# A helical minibinder against a Morganella morganii DUF551 protein

The starting design is a 79-residue, largely helical minibinder with no reliably predicted way of sitting on its target, the DUF551 domain-containing protein of Morganella morganii.

Target sequence: MNTNMVRLRKDTAPGRPEFAADCRTRHRQKEMKMEWIKCSEKMPEDRSGVLLWDADIEEVISGHYSHKTQLFYHHGHLIENEITHWCMPPQPPDGG

Starting binder: QKKKKKLIFSKKLFLDMFEEMIDDMQKYYGISKSKYEKYKKILYEKFEKNIKLVEKSDEEAKKLLKSMRRELDRMMENQ

Folding the sequences together gives this model.
């Protein structure tokens, strides 16, 4: 018998097996697609690195939104053009 | 705070933007602490010399912001 297997079965004290199942279930439900989010509907979290749609030049640029200044920035540069959408960037590659 | 709108570059906004630029510079480029402090001082001195222009008009504030950005670019070249 395993001494470390104190299956205390306190069964009345279940709870342990669900941990794994819950993890997978939540992951599947949160299918985060790279969807453009309209700035008119929601702004990015403060200083979060995001992709921005610059409607004036019709290009995607990287940057962040500052809640303090209510402006968008790219590597220290103020973005003066109209940013209409944003989205979270993809996860970095695993082969790092 | 009631007046507002009128100036897109209030003193407070400009200082906040300046802080964002400096923090991004340190974070993104990873310059040495010694260079960071040196260049931060240069940028603050430029700002202090020109703060009255920022309060004067949005166009002068834009010119100052562009000038400070050029200085940031110059600092990056020295890495």
């Amino acid at each position: 018998m395993n001494t470390n297997m104190v299956r205390l079965r306190k069964d009345t004290a279940p709870g342990r097996p669900e941990f794994a199942a819950d993890c997978r279930t939540r992951h599947r439900q949160k299918e985060m697609k790279m969807e453009w989010i309209k700035c008119s509907e929601k702004m990015p979290e403060d200083r979060s690195g995001v992709l921005l749609w610059d409607a004036d030049i019709e290009e995607v640029i990287s940057g962040h939104y500052s809640h303090k200044t209510q402006l968008f920035y790219h590597h220290g540069h103020l973005i003066e053009n109209e940013i209409t959408h944003w989205c979270m960037p993809p996860q970095p590659p695993d082969g790092g | 705070q009631k007046k507002k709108k009128k100036l897109i570059f209030s003193k407070k906004l400009f200082l906040d933007m300046f802080e964002e630029m400096i923090d991004d510079m340190q974070k993104y480029y990873g310059i040495s602490k010694s260079k960071y402090e040196k260049y931060k001082k240069i940028l603050y001195e430029k700002f202090e010399k020109n703060i009255k222009l920022v309060e004067k008009s949005d166009e002068e504030a834009k010119k100052l912001l562009k000038s400070m950005r050029r200085e940031l670019d110059r600092m990056m070249e020295n890495q």

All structures and outcomes here are predictions, untested by experiment. Each candidate is compared with the baseline, the best design up to that point.

## The first helix and the loop before it

Applied to the baseline, methionine in place of the binder's Glu20 is predicted to disfavor binding. A first-helix carboxylate becomes a flexible, nonpolar chain, but neither design docks convincingly, so no contact explains the loss.

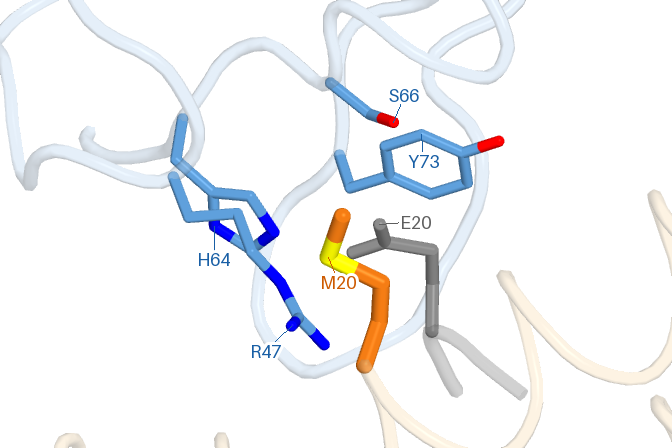
Methionine in place of Glu20, with the old side chain gray, the new one orange, and target Arg47, His64, Ser66 and Tyr73 blue. The close-ups each come from a single predicted structure, whose polar contacts are dashed; a bond that most other predictions lack is treated as absent in the text.

The next candidate combines methionine in place of Glu20 with tyrosine in place of Asp24, and the computed result is a loss relative to the baseline. Two acids a helical turn apart are removed together, and the placement stays uncertain.

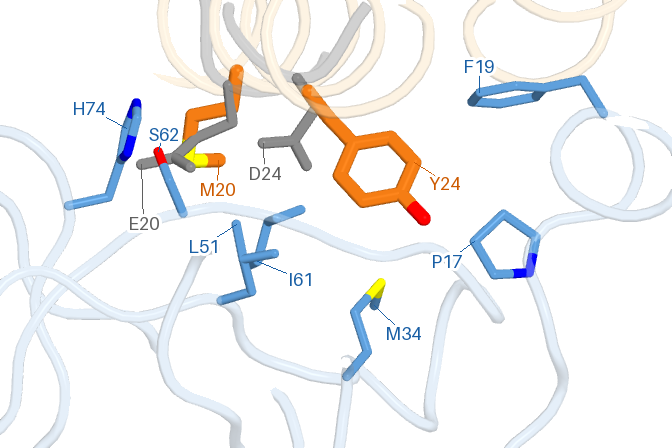
Methionine at 20 and tyrosine at 24, with the old binder overlaid on the new pose and target Phe19, Met34, Leu51 and His74 among the residues drawn.

A binder with arginine in place of Glu20 is a weaker predicted hit. The charge is reversed, with no dependable pose to show what the new side chain meets.

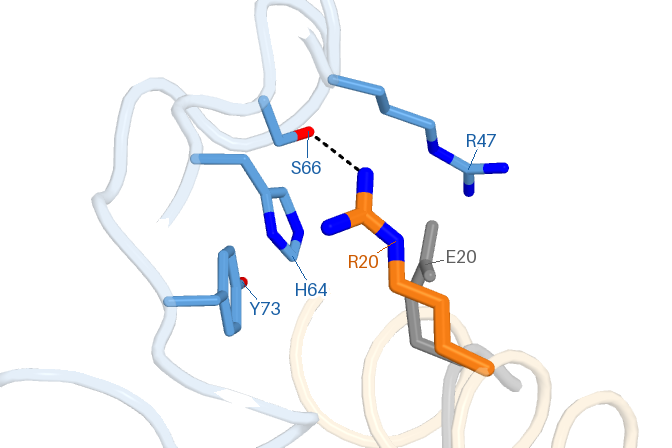
Arginine in place of Glu20, with the old binder overlaid on the new pose, and target Arg47, His64, Ser66 and Tyr73.

Arginine in place of Phe9, with alanine in place of Glu20: a worse binder, by prediction. The loop loses an aromatic ring and the helix a charge, and their effects cannot be separated.

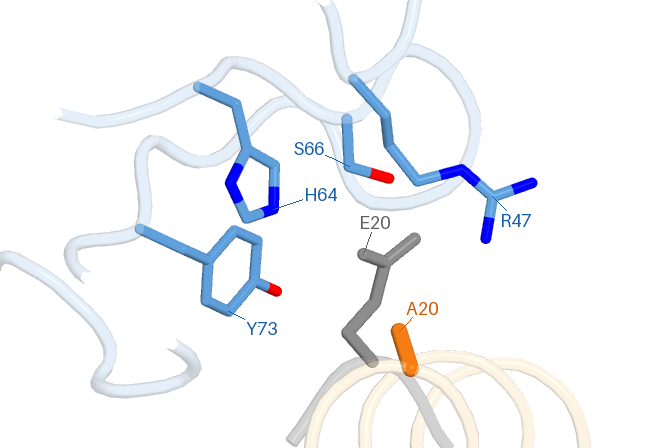
Alanine in place of Glu20, with target Arg47, His64, Ser66 and Tyr73.

With leucine in place of Tyr28, the modelled binder appears to match the baseline. Trading this first-helix ring for a smaller aliphatic group leaves the docking unresolved.

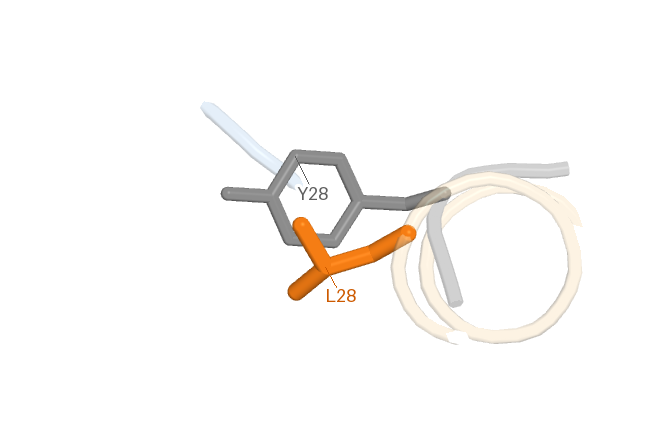
Leucine in place of Tyr28, with the old binder overlaid on the new pose and no target residue near enough to draw.

Glutamine in place of Glu20 renders the binder less potent in the prediction. The amide keeps glutamate's length without its charge, although no trustworthy contacts tie that difference to the result.

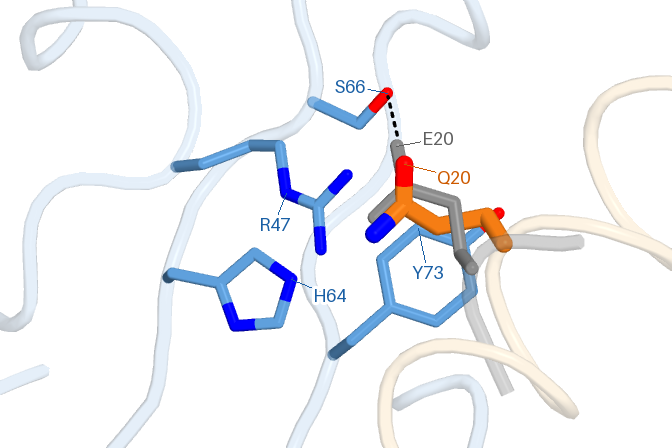
Glutamine in place of Glu20, with target Arg47, His64, Ser66 and Tyr73.

Applied together, arginine in place of Glu20 and glutamine in place of Lys62 are expected to disfavor binding. The arginine fares poorly alone too, so little can be learned about the third-helix glutamine.

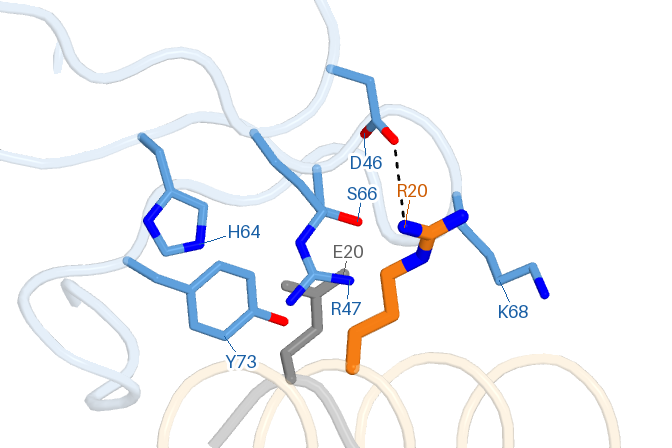
Arginine in place of Glu20, with target residues including Asp46, Arg47, His64 and Lys68.

For asparagine in place of Glu20, the computed result is parity with the baseline. There is still no settled pose, but this neutral amide cautions against blaming the earlier losses on charge alone.

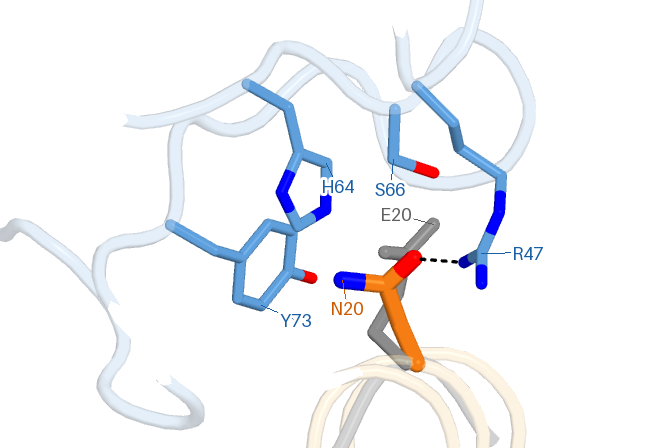
Asparagine in place of Glu20, with the old binder overlaid on the new pose, and target Arg47, His64, Ser66 and Tyr73.

A binder with proline in place of Glu20 is predicted to be a weaker hit. Proline lacks a backbone hydrogen-bond donor and may disturb the helix; the uncertain docking offers no further explanation.

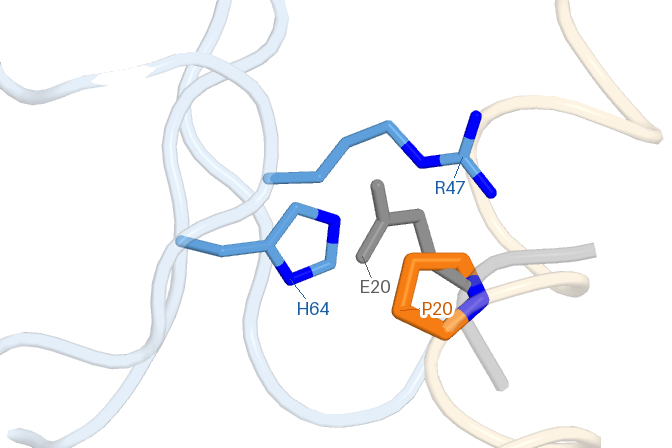
Proline in place of Glu20, with target Arg47 and His64.

Isoleucine in place of Met17: a far better predicted binder. The complex now has a well-defined pose, with first-helix Ile17 resting against target Thr69 and Leu71. A compact, branched side chain plausibly fits these nonpolar surfaces more snugly than flexible methionine. This candidate becomes the baseline.

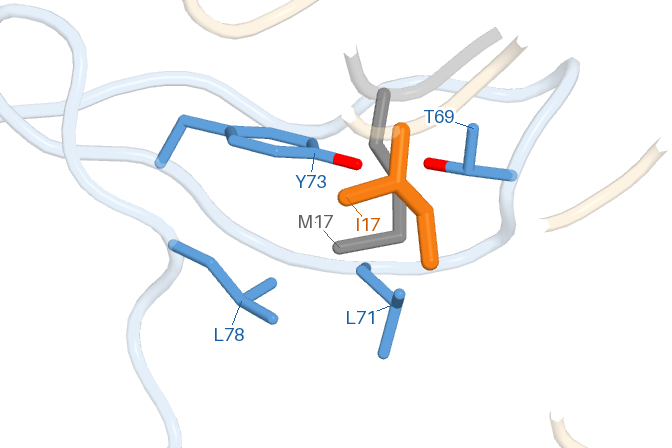
Isoleucine in place of Met17, with target Thr69, Leu71, Tyr73 and Leu78.

With glutamine in place of Ile17, the modelled binder appears to underperform the baseline by a wide margin. The defined pose disappears, and with it the packing against target Thr69 and Leu71. Since neither polar glutamine nor nonpolar methionine secures a pose, shape probably matters alongside hydrophobicity.

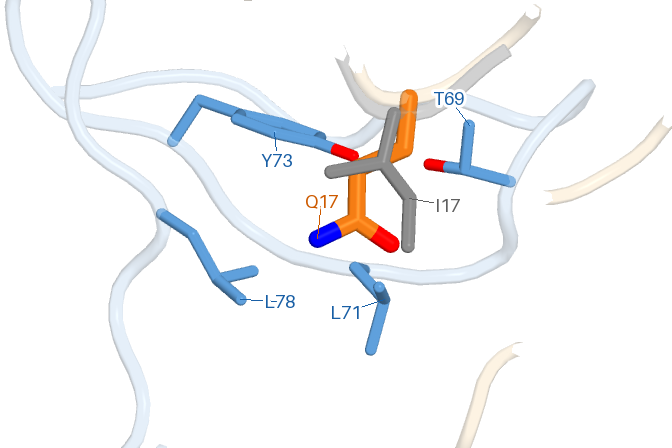
Glutamine in place of Ile17, with target Thr69, Leu71, Tyr73 and Leu78.

## The first helix opposite target Arg47, Lys68 and His75

Histidine in place of Asp16, together with threonine in place of Tyr28, renders the binder much less potent in the prediction. His16 still lies against target Lys68 but lacks aspartate's complementary charge. Thr28 only grazes target His75, which the tyrosine packed against. Either replacement could account for the loss.

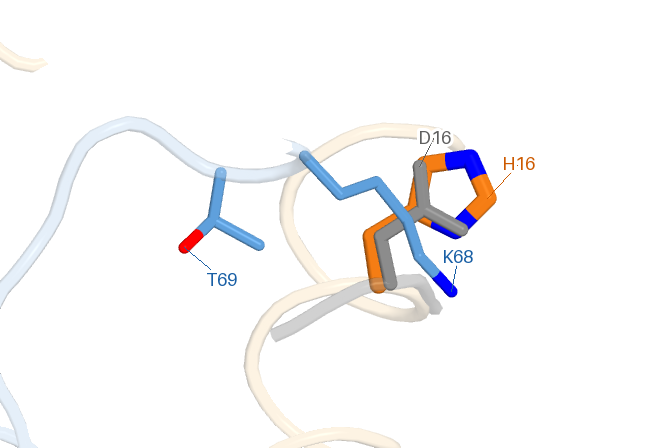
Histidine in place of Asp16, with target Lys68 and Thr69.

Applied to the baseline, aspartate in place of Glu20 is predicted to disfavor binding. Glutamate forms a salt bridge with target Arg47, hydrogen-bonds to His64 and Ser66, and packs against Ser66 and Tyr73. The shorter aspartate gives up Arg47 and His64, instead pairing with target Lys68 and hydrogen-bonding to Ser66, Thr69 and Tyr73. Binder Glu19 also gains a salt bridge to Lys68. In this pose, reaching Arg47 and His64 seems to be worth more than the substitute contacts.

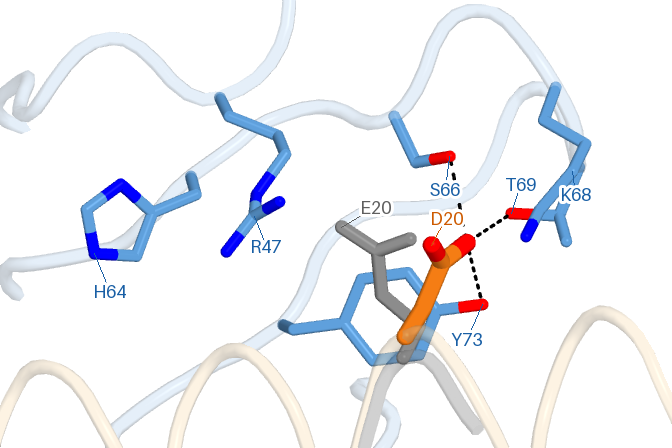
Aspartate in place of Glu20, with target Arg47, His64, Ser66, Lys68, Thr69 and Tyr73.

## The third helix and the flanks of the site

For leucine in place of Lys62, the computed result is a gain over the baseline. The lysine only brushes target Glu80, while the leucine lightly touches both Leu78 and Glu80. A little nonpolar contact may help, though such faint contacts hardly explain the gain. Leu62 is carried forward.

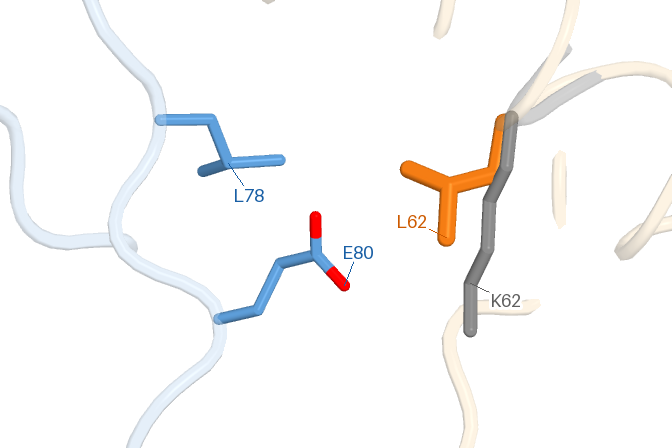
Leucine in place of Lys62, with target Leu78 and Glu80.

A binder with tyrosine in place of Asp23 and serine in place of Arg69 is a stronger predicted hit. On the first helix, Tyr23 exchanges a salt bridge with target Arg47 for packing against it, a contact that suits an aromatic ring. On the third, Ser69 keeps a hydrogen bond to target His77 but gives up arginine's packing there and its bond to the Gly76 backbone. Binder Asp73 gains a hydrogen bond to His77, while Glu20 loses its bond to target Ser66. Both replacements enter the baseline, with their separate contributions unresolved by this comparison.

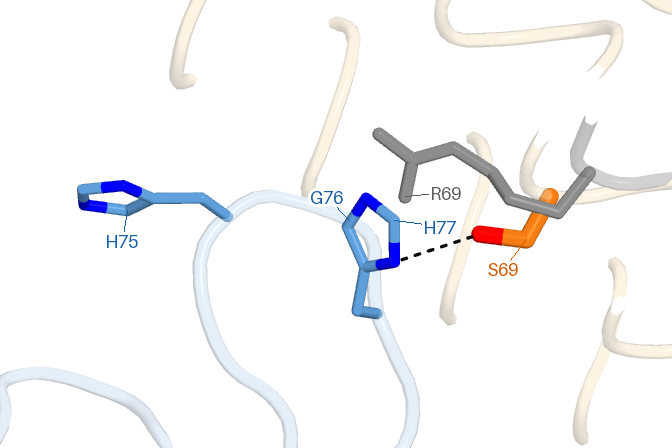
Serine in place of Arg69, with target His75, Gly76 and His77.

Threonine in place of Asp16: a far worse binder, by prediction. Thr16 keeps the contact with target Lys68 and adds Thr69, which binder Leu13 no longer touches; Glu20 gains packing against target Arg47. As with histidine here, losing the negative charge beside Lys68 may be costly, even though the aspartate makes no salt bridge to it.

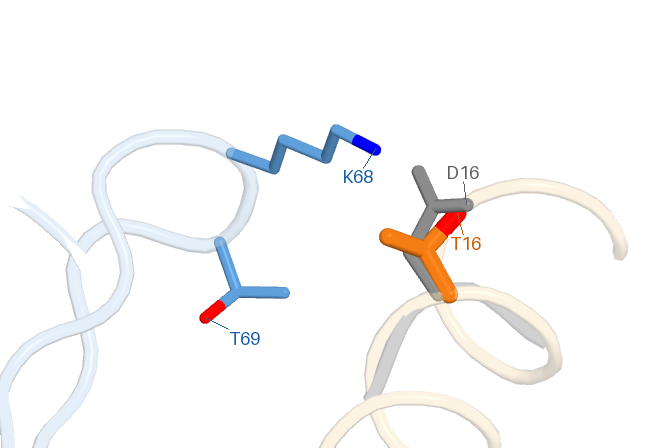
Threonine in place of Asp16, with target Lys68 and Thr69.

With threonine in place of Leu13 and glutamate in place of Tyr23, the modelled binder appears to underperform the baseline. Leucine's packing against target Thr69 goes, and the smaller threonine finds no lasting partner. Glu23 forms a salt bridge with target Arg47, and Glu20 regains its bond to target Ser66. These polar gains apparently fail to repay the lost packing, though neither replacement is isolated.

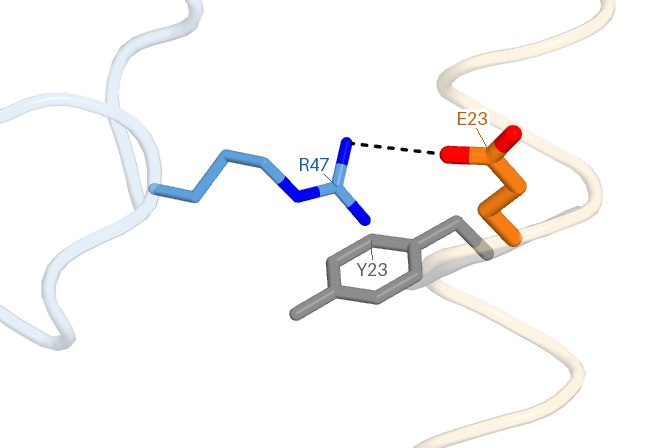
Glutamate in place of Tyr23, with target Arg47.

Arginine in place of Ser69 renders the binder less potent in the prediction. It packs against target Gly76 and His77 and hydrogen-bonds to both, but binder Asp73 loses its bond to His77. This reversal isolates a preference for serine, perhaps because a small side chain lets Asp73 reach the histidine.

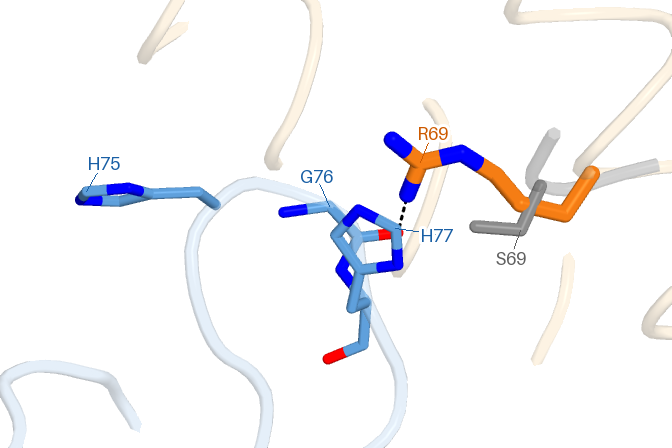
Arginine in place of Ser69, with target His75, Gly76 and His77.

## The assembled interface

The best design carries Ile17, Tyr23, Leu62 and Ser69. It has a confidently modelled interface and is predicted to bind far better than the starting design.

Final binder: QKKKKKLIFSKKLFLDIFEEMIYDMQKYYGISKSKYEKYKKILYEKFEKNIKLVEKSDEEALKLLKSMSRELDRMMENQ

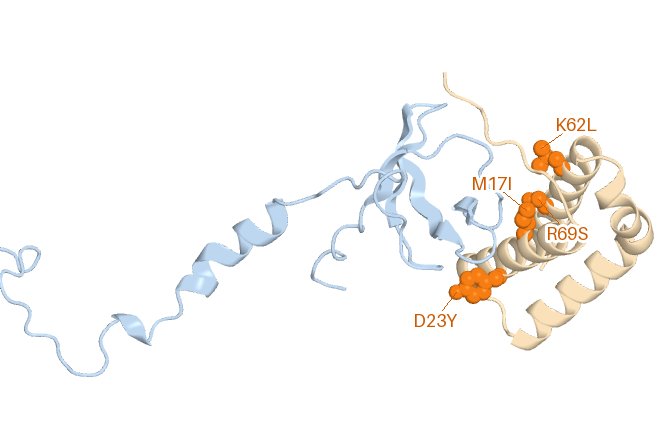
The final complex, with the target pale blue, the binder pale orange and the side chains that differ from the start as orange spheres.

The predictions favor a binder whose first helix covers the target's strand residues Leu71 and Tyr73. Position 17 is best served by branched, nonpolar isoleucine, with Leu7, Leu13 and Met21 extending the packing. Position 20 favors glutamate, long enough to reach target Arg47 and His64, and position 16 favors aspartate beside target Lys68. Binder Asp24 hydrogen-bonds to target His64 and the backbone of His75 and Gly76. Tyr23 and Tyr28 lie against target Arg47 and His75, although neither ring is shown to be essential.

On the third helix, the predictions favor leucine at 62 and a small polar serine at 69. Ser69 and Asp73 share target His77, while binder Lys66 pairs with target Glu80.

The replacements to avoid are glutamine or methionine at 17, threonine at 16, aspartate at 20 and arginine at 69. An added salt bridge or extra packing does not by itself improve predicted binding, particularly when a neighboring contact is lost in exchange.